Designing a minibinder against KdsC

The target is 3-deoxy-D-manno-octulosonate 8-phosphate phosphatase KdsC from Sutterellaceae.

Target sequence: MSVEDKTKKIKLVVLDVDGVLTDGQIVTGSQGELCKHFDVKDGLGIKMLLAAGIDVVVITGRRSAIVGARLRELGVRDVFQGQSYKKGAFLDLIQARHLDASECACMGDDIPDLPVLQLVGLSCAPADAVDTVLKSVDFVSSRAGGRGAVREMAEKILMSQGVWDDLIDRFYFHPDAPRFR

Starting binder sequence: PLNLFVVAIDYAKDRVSEDEWYALSERLDDKRQEARALGRESDEGMIQYISDNFGDNPVVMEFLASL

Predicted complex (target, then binder):
Amino acid sequence: MSVEDKTKKIKLVVLDVDGVLTDGQIVTGSQGELCKHFDVKDGLGIKMLLAAGIDVVVITGRRSAIVGARLRELGVRDVFQGQSYKKGAFLDLIQARHLDASECACMGDDIPDLPVLQLVGLSCAPADAVDTVLKSVDFVSSRAGGRGAVREMAEKILMSQGVWDDLIDRFYFHPDAPRFR
Amino acid sequence: PLNLFVVAIDYAKDRVSEDEWYALSERLDDKRQEARALGRESDEGMIQYISDNFGDNPVVMEFLASL
Repeated sequence: MSVEDKTKKIKLVVLDVDGVLTDGQIVTGSQGELCKHFDVKDGLGIKMLLAAGIDVVVITGRRSAIVGARLRELGVRDVFQGQSYKKGAFLDLIQARHLDASECACMGDDIPDLPVLQLVGLSCAPADAVDTVLKSVDFVSSRAGGRGAVREMAEKILMSQGVWDDLIDRFYFHPDAPRFR
Repeated sequence: PLNLFVVAIDYAKDRVSEDEWYALSERLDDKRQEARALGRESDEGMIQYISDNFGDNPVVMEFLASL
């Protein structure tokens, strides 16, 4: 089954944060986390996935109020932080949503992501993921983590499903059109 | 088998304010992880753990009563 055939089935996307939505740098001061750098093109990709009715789920091993605030700004409701076992959170969620793993995509960059990456119908990695992940995924983005990798994946899914041009038209070329939720 | 903490999060989504829902979701997910670590993964185990930790939350208790 081709990557294009797999993208047509996707109803849910799982994302890591550090090294996927960010470049993987952990910026720490004497009082804890100082900041994270997110990419605005990834942000729009996420909003377009949501507008298409595709669930966006973030599963991260760390806890960060900054992450919570960013994801809420984007309209991402499915946020699981502090997950030492990402596979469990993933399975619990898709069972509650009545989704099959073949209907899910995941982008991950490091070994803790492998248990979910091995289950999903479409496994993805940013260009700068660790070698173990790069060798095991269906699709490697030409972009690095925090530099448009999530955007490229979102475009590939939405273009394959035939909705990308319609979303752009409705969202940005008709200012009185219904807002995406 | 359904994880009742996750179902409770979904149940609450349109039944409380958005601010309340984000806070509640975080609390429910924390307790989901605790319950798994304690082996409370049967329906009865999850129901009891939710009841013990969210007994003061009327929407969560409404969810439990709907089961």

All structures here are modelled, and every effect on binding is a computed judgment of the interface rather than a measurement.

What happens in round 1, when the binder takes N3->F, D10->I and Q33->A? N3 hydrogen-bonds to target D92, D10 forms a salt bridge with target R97 while lying near D78, and Q33 grazes the target loop around Q83. Predicted binding is greatly reduced, and the starting design remains the parent sequence. The variant has no reliable placement on the target. Removing polar partners for charged residues is a plausible cause, though no single substitution can be blamed.

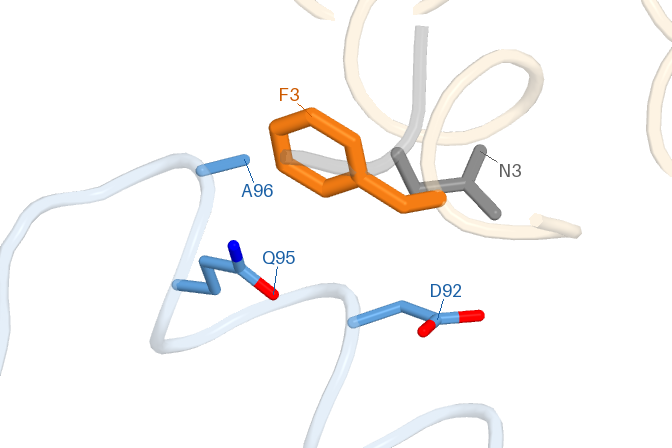
N3->F beside target D92, Q95 and A96, with the old side chain in gray, the new one in orange and target residues in blue. The close-ups each come from a single predicted structure, whose polar contacts are dashed; the discussion ignores those that don't recur across predictions.

What does V7->S do in round 2? V7, in the binder's first helix, lightly brushes target A96. This substitution is predicted to weaken binding severely and is discarded. Serine brushes A96 too, so the contacts do not explain the loss. A small polar residue may support the helix's hydrophobic packing less well than valine.

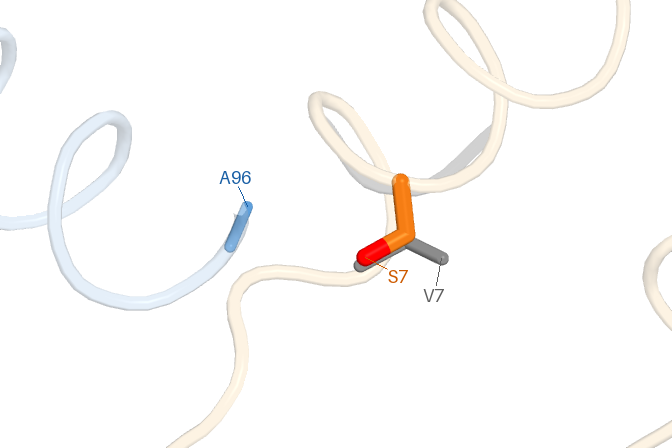
V7->S beside target A96.

How do P1->G, E18->D and D29->N fare in round 3? P1 grazes target Q95 and E18 grazes target R72, while D29, in the second helix, rests on target F80 and hydrogen-bonds to Q83. The set is computed to be unfavorable, so the parent sequence stays. N29 still rests on F80 but bonds to the backbone of V79 instead, and D18 remains marginal. G1 loses touch with the target, and binder L2 leaves Q95, although N3 and Q33 pick up contacts. These shifts point to no clear cause.

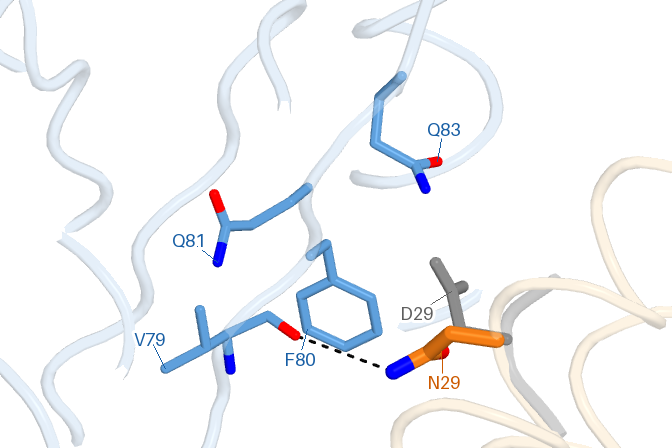
D29->N with target V79, F80, Q81 and Q83.

And D19->Y in round 4? D19, early in the second helix, makes a salt bridge with target R72. The variant is expected to be a much weaker binder and is dropped. Tyrosine finds no lasting contact. Since this is the only change, it suggests that R72 needs a negative partner here, which a neutral ring cannot supply.

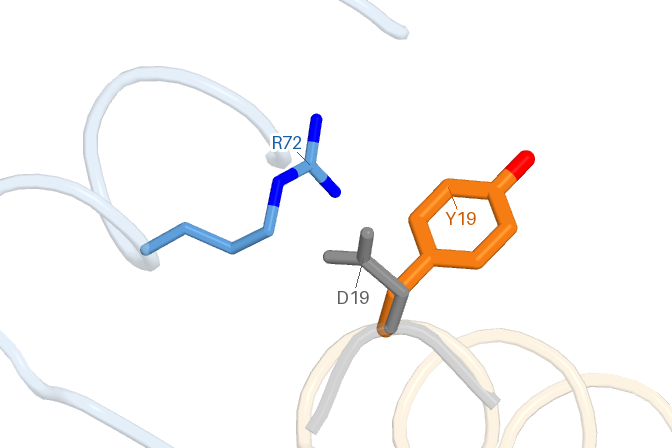
D19->Y near target R72.

What comes of N3->G, W21->Y and K31->V in round 5? N3 bonds to target D92, W21 lies against target R77, and K31 makes no consistent contact. Predicted binding is improved, and this variant becomes the parent sequence. Y21 keeps the packing on R77 and adds a hydrogen bond to its backbone. Nearby, binder K13 gains a backbone hydrogen bond with R77 and a salt bridge to D78, and binder Y22 bonds to the backbone of V76. G3 only skims D92 and A96, L2 leaves Q95, and V31 stays off the target. A closer fit around R77 is a reasonable explanation, but the credit belongs to the whole set.

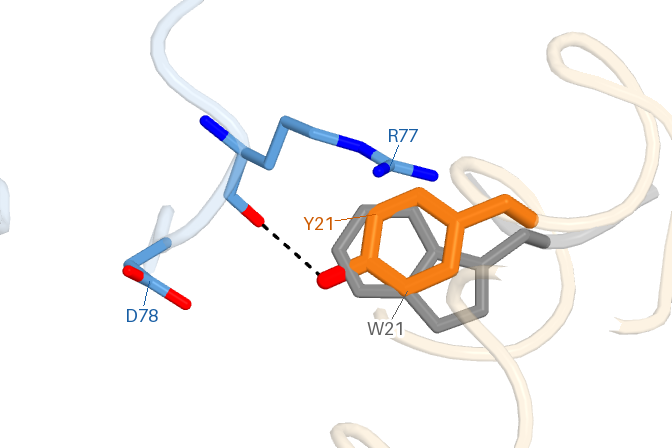
W21->Y with target R77 and D78.

What about P1->H, G3->N and D29->M in round 6? P1 and G3 sit loosely by target Q95, D92 and A96, and D29 touches target F80 and Q83. Predicted binding is essentially unchanged, and the parent sequence is retained. H1 makes a backbone hydrogen bond with Q95, and N3 regains its bond to D92. M29 lies on F80 without bonding to Q83, so that bond appears dispensable, at least with these accompanying changes.

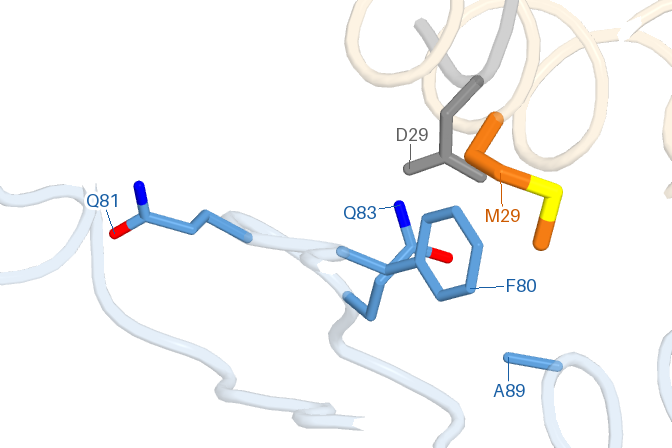
D29->M with target F80, Q81, Q83 and A89.

Where do E18->D, D29->N and E41->Y lead in round 7? In this parent sequence, E18 lies along target R72 and forms a salt bridge with it, D29 meets target F80 and Q83, and E41 is in a loop with no regular target contact. The variant is less likely to bind, by the model, and is set aside. The shorter D18 keeps the salt bridge but not the packing, N29 keeps only F80, and Y41 adds no contact. Binder R36 trades its salt bridge with D92 for a hydrogen bond to S84, which may be part of the cost. E18->D and D29->N have now appeared together in both this setback and round 3, so their effects cannot be separated.

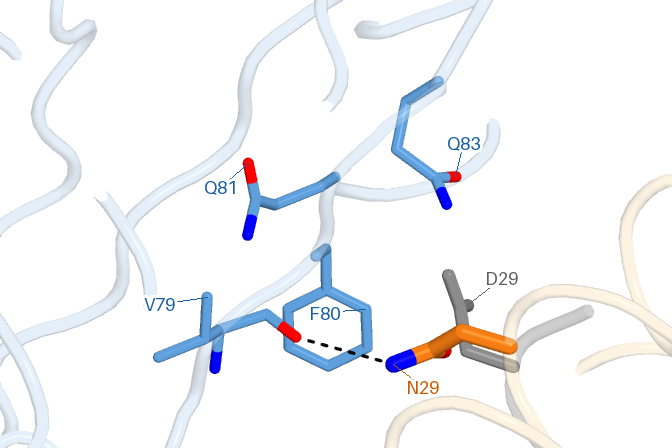
D29->N with target V79, F80, Q81 and Q83.

What is the effect of M46->Q in round 8? M46 sits in the third helix and has no persistent contact with the target. The substitution is predicted to strengthen binding and is carried into the new parent sequence. Q46 does not engage the target either, but the binder's N-terminus settles in: P1 rests on Q95, and L2 and G3 make backbone hydrogen bonds with D92 and Q95, respectively. Binder Q33 loses a bond to the backbone of Q81. The benefit seems indirect, perhaps through a change in how the helices sit together.

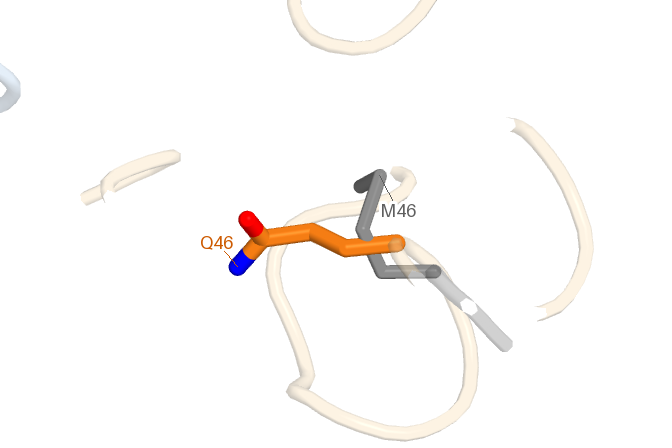
M46->Q, with no target residue near enough to be drawn.

How does round 9 go, with E18->Q, D30->W and R36->L? E18 pairs with target R72 and D30 with target R63. R36 lies against target Y85 and G88, bonds to the G88 backbone and forms a salt bridge with D92. The combination is computed to be highly unfavorable and is not kept. Q18 and L36 lose their hold on the target, W30 merely leans on R63, and the N-terminal contacts with Q95 disappear. Stripping charge pairs from along the second helix probably accounts for much of this.

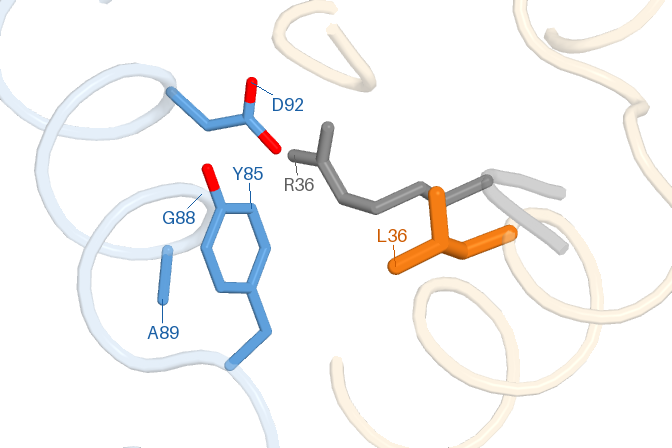
R36->L with target Y85, G88, A89 and D92.

What follows from D19->L, R32->S and Q33->N in round 10? D19 pairs with target R72, and Q33 rests on target Q83. R32 hydrogen-bonds to target Q83, lies over A89 and makes a salt bridge with D92. Predicted binding falls sharply, and the parent sequence stands. No dependable bound arrangement emerges. Losing D19 echoes round 4, and serine has neither the reach nor the charge of arginine, so either could contribute.

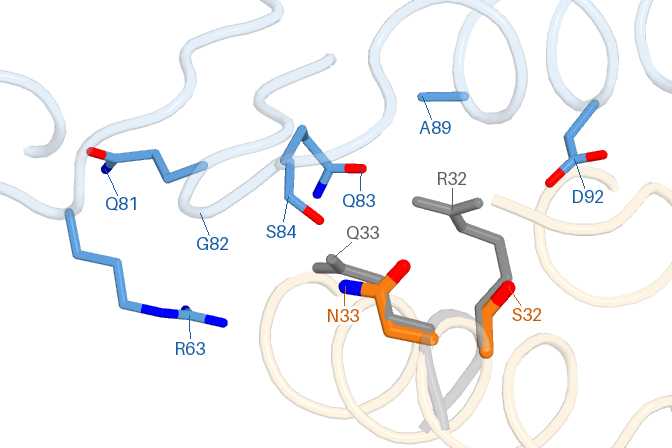
Q33->N and R32->S, overlaid on the parent's pose, with target R63, Q81 to S84, A89 and D92.

How do K13->Q, D14->W and Y22->L play out in round 11? All three original residues touch target R77: K13 packs and makes a backbone hydrogen bond there, D14 forms a salt bridge, and Y22 lies against it. K13 also pairs with target D78, while Y22 reaches target R72 and the V76 backbone. A far weaker binder is expected, and the substitutions are dropped. Q13 retains only packing on R77, L22 only packing on R72, and W14 nothing lasting. Binder E18 and D19 also lose their salt bridges to R72, suggesting that this whole patch loosens together.

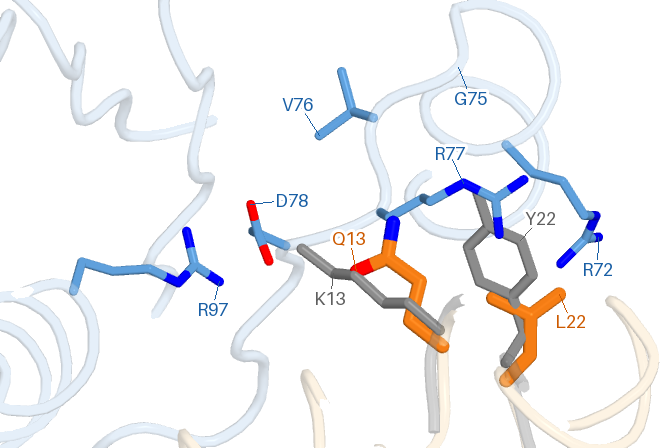
K13->Q and Y22->L with target R72, G75, V76, R77, D78 and R97.

What does L38->K bring in round 12? L38, late in the second helix, makes no regular contact with the target. Predicted binding stays about level, and the parent sequence keeps its leucine. Lysine also stays clear of the target, which probably explains why a new charge matters so little.

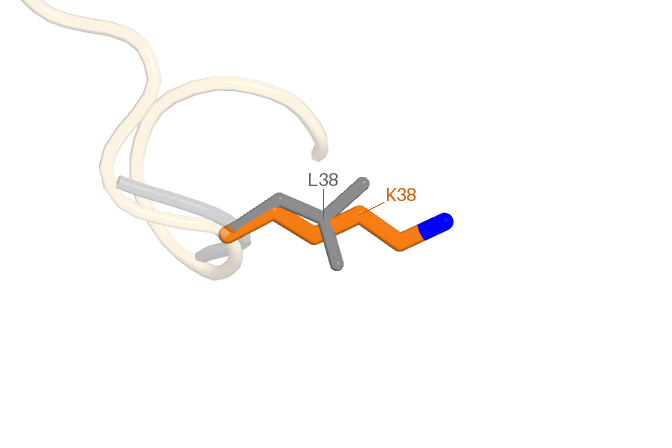
L38->K, with no target residue within drawing range.

What is the result of K13->L, D29->W and R36->Q in round 13? K13 engages target R77 and D78, D29 meets target F80 and Q83, and R36 spans target Y85, G88 and D92. Together they are predicted to weaken binding greatly and are not adopted. L13 still lies on R77, W29 covers F80 and A89, and Q36 touches Y85. However, the salt bridges from positions 13 and 36 are gone, as is the one from binder D14 to R77. Packing, even with new bonds from binder Q33 to S84, apparently cannot replace these charge pairs.

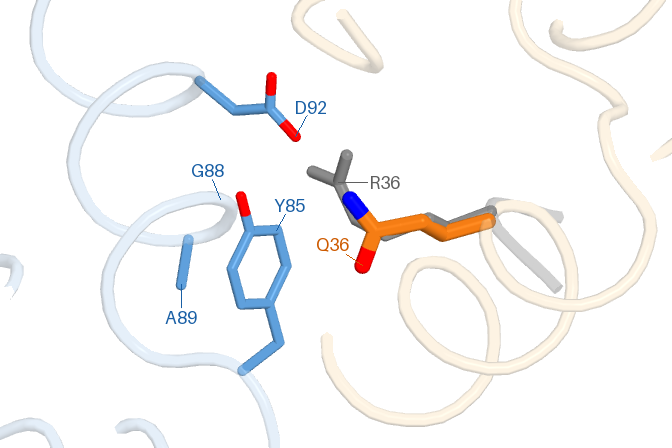
R36->Q with target Y85, G88, A89 and D92.

What happens with G3->N alone in round 14? G3 makes a backbone hydrogen bond with target Q95. Predicted binding is about the same, so glycine stays. N3 bonds to and packs against D92, and binder L2 moves onto Q95 and A96, while P1 leaves Q95, L2 loses its bond to D92 and R36 leaves Y85. The N-terminus seems to have comparable ways of sitting. This also hints that the gain in round 5 owed more to W21->Y or K31->V than to glycine.

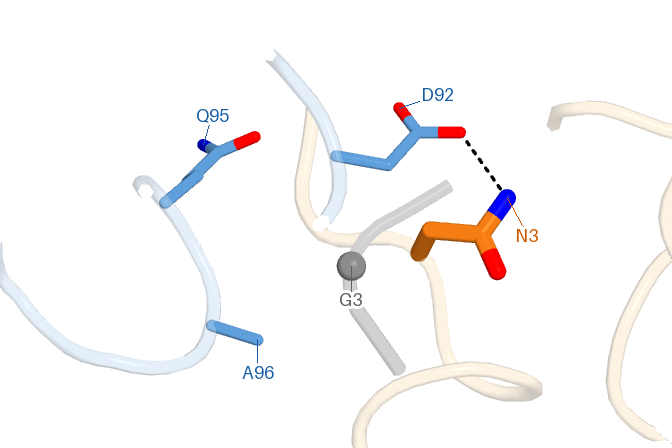
G3->N beside target D92, Q95 and A96.

How do E18->L, Y22->F and E26->D compare in round 15? E18 pairs with target R72, Y22 lies against target R72 and R77 and bonds to the V76 backbone, and E26 skims target R63. The computed effect on binding is roughly neutral, and the parent sequence is kept. F22 preserves the packing on both arginines without the hydrogen bond, L18 only brushes them, and D26 is out of contact. The ring at position 22 thus seems more important than its hydroxyl, and the E18 salt bridge looks expendable here.

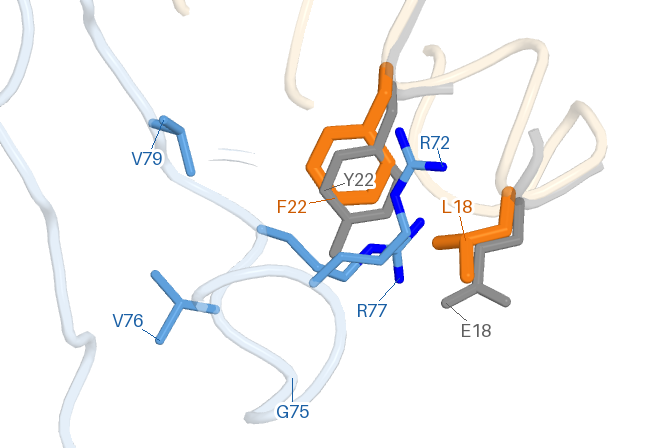
Y22->F and E18->L with target R72, G75, V76, R77 and V79.

What do G3->L, Y22->P and R32->T do in round 16? G3 bonds to target Q95, Y22 sits against target R72, V76 and R77, and R32 links target Q83, A89 and D92. By the model, this variant is much less likely to bind, and it is discarded. It cannot be placed on the target with confidence. Proline removes the aromatic ring and may distort the second helix, while threonine loses arginine's reach and charge, though their shares are unknown.

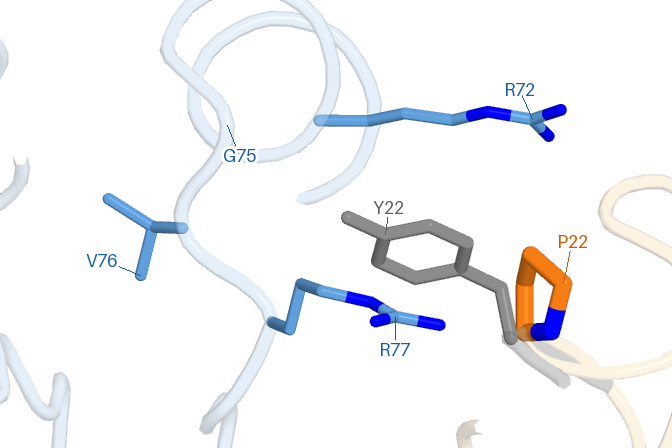
Y22->P, overlaid on the parent's pose, with target R72, G75, V76 and R77.

And what of K13->H, Y21->E and R36->E in round 17? K13 and Y21 both pack and hydrogen-bond at target R77, K13 pairs with target D78, and R36 pairs with target D92. Predicted binding is drastically reduced, leaving the parent sequence in place. Again, no trustworthy complex is modelled. E36 would put a negative charge near D92, histidine is a short and mostly neutral stand-in for lysine, and E21 lacks the ring that lay on R77; any of these could contribute.

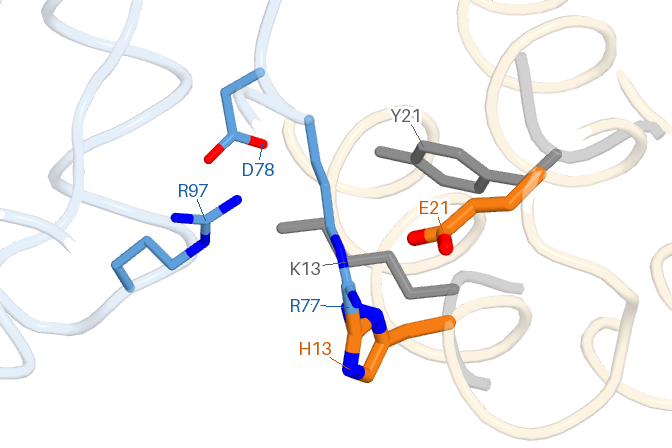
K13->H and Y21->E with target R77, D78 and R97.

Which design comes out best overall? It is the parent sequence from round 8, which carries N3->G, W21->Y, K31->V and M46->Q. It has a confidently modelled interface and is expected to be a stronger binder than the starting design.

Final binder sequence: PLGLFVVAIDYAKDRVSEDEYYALSERLDDVRQEARALGRESDEGQIQYISDNFGDNPVVMEFLASL

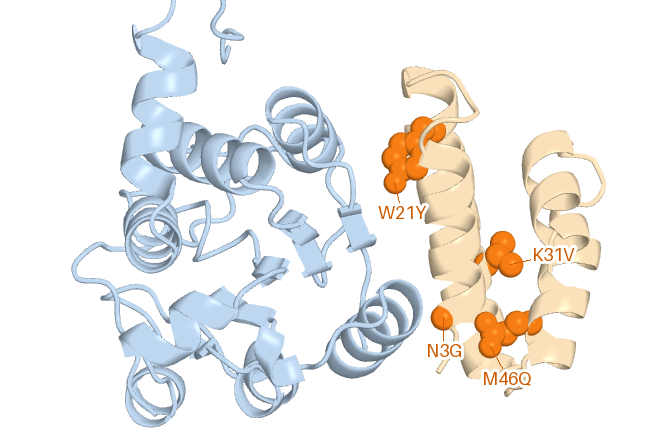
The final complex, with the target in pale blue, the binder in pale orange and side chains that differ from the start as orange spheres.

So what does this target want from a binder? The predictions favor complementary charges along the first two helices. The clearest case is an acid at binder position 19, facing target R72. Evidence from combined substitutions also favors keeping K13 for target D78, D14 for target R77, D30 for target R63, D10 for target R97, and long, positive arginines at 32 and 36 for target D92.

They also favor aromatic rings against the target's R72 and R77 patch, with tyrosine at binder position 21 and tyrosine or phenylalanine at 22. Binder V6 and V7 supply nonpolar packing by target A96, and glutamine is preferred to methionine at 46, away from the interface. Position 3 accepts glycine or asparagine, 38 accepts lysine, and L18 and M29 are tolerated in the combinations tried.

The predictions argue against serine at 7, tyrosine at 19, and E18->D together with D29->N. They also disfavor combinations that put proline in the second helix, reverse the charge facing target D92, or trade several salt bridges for neutral side chains.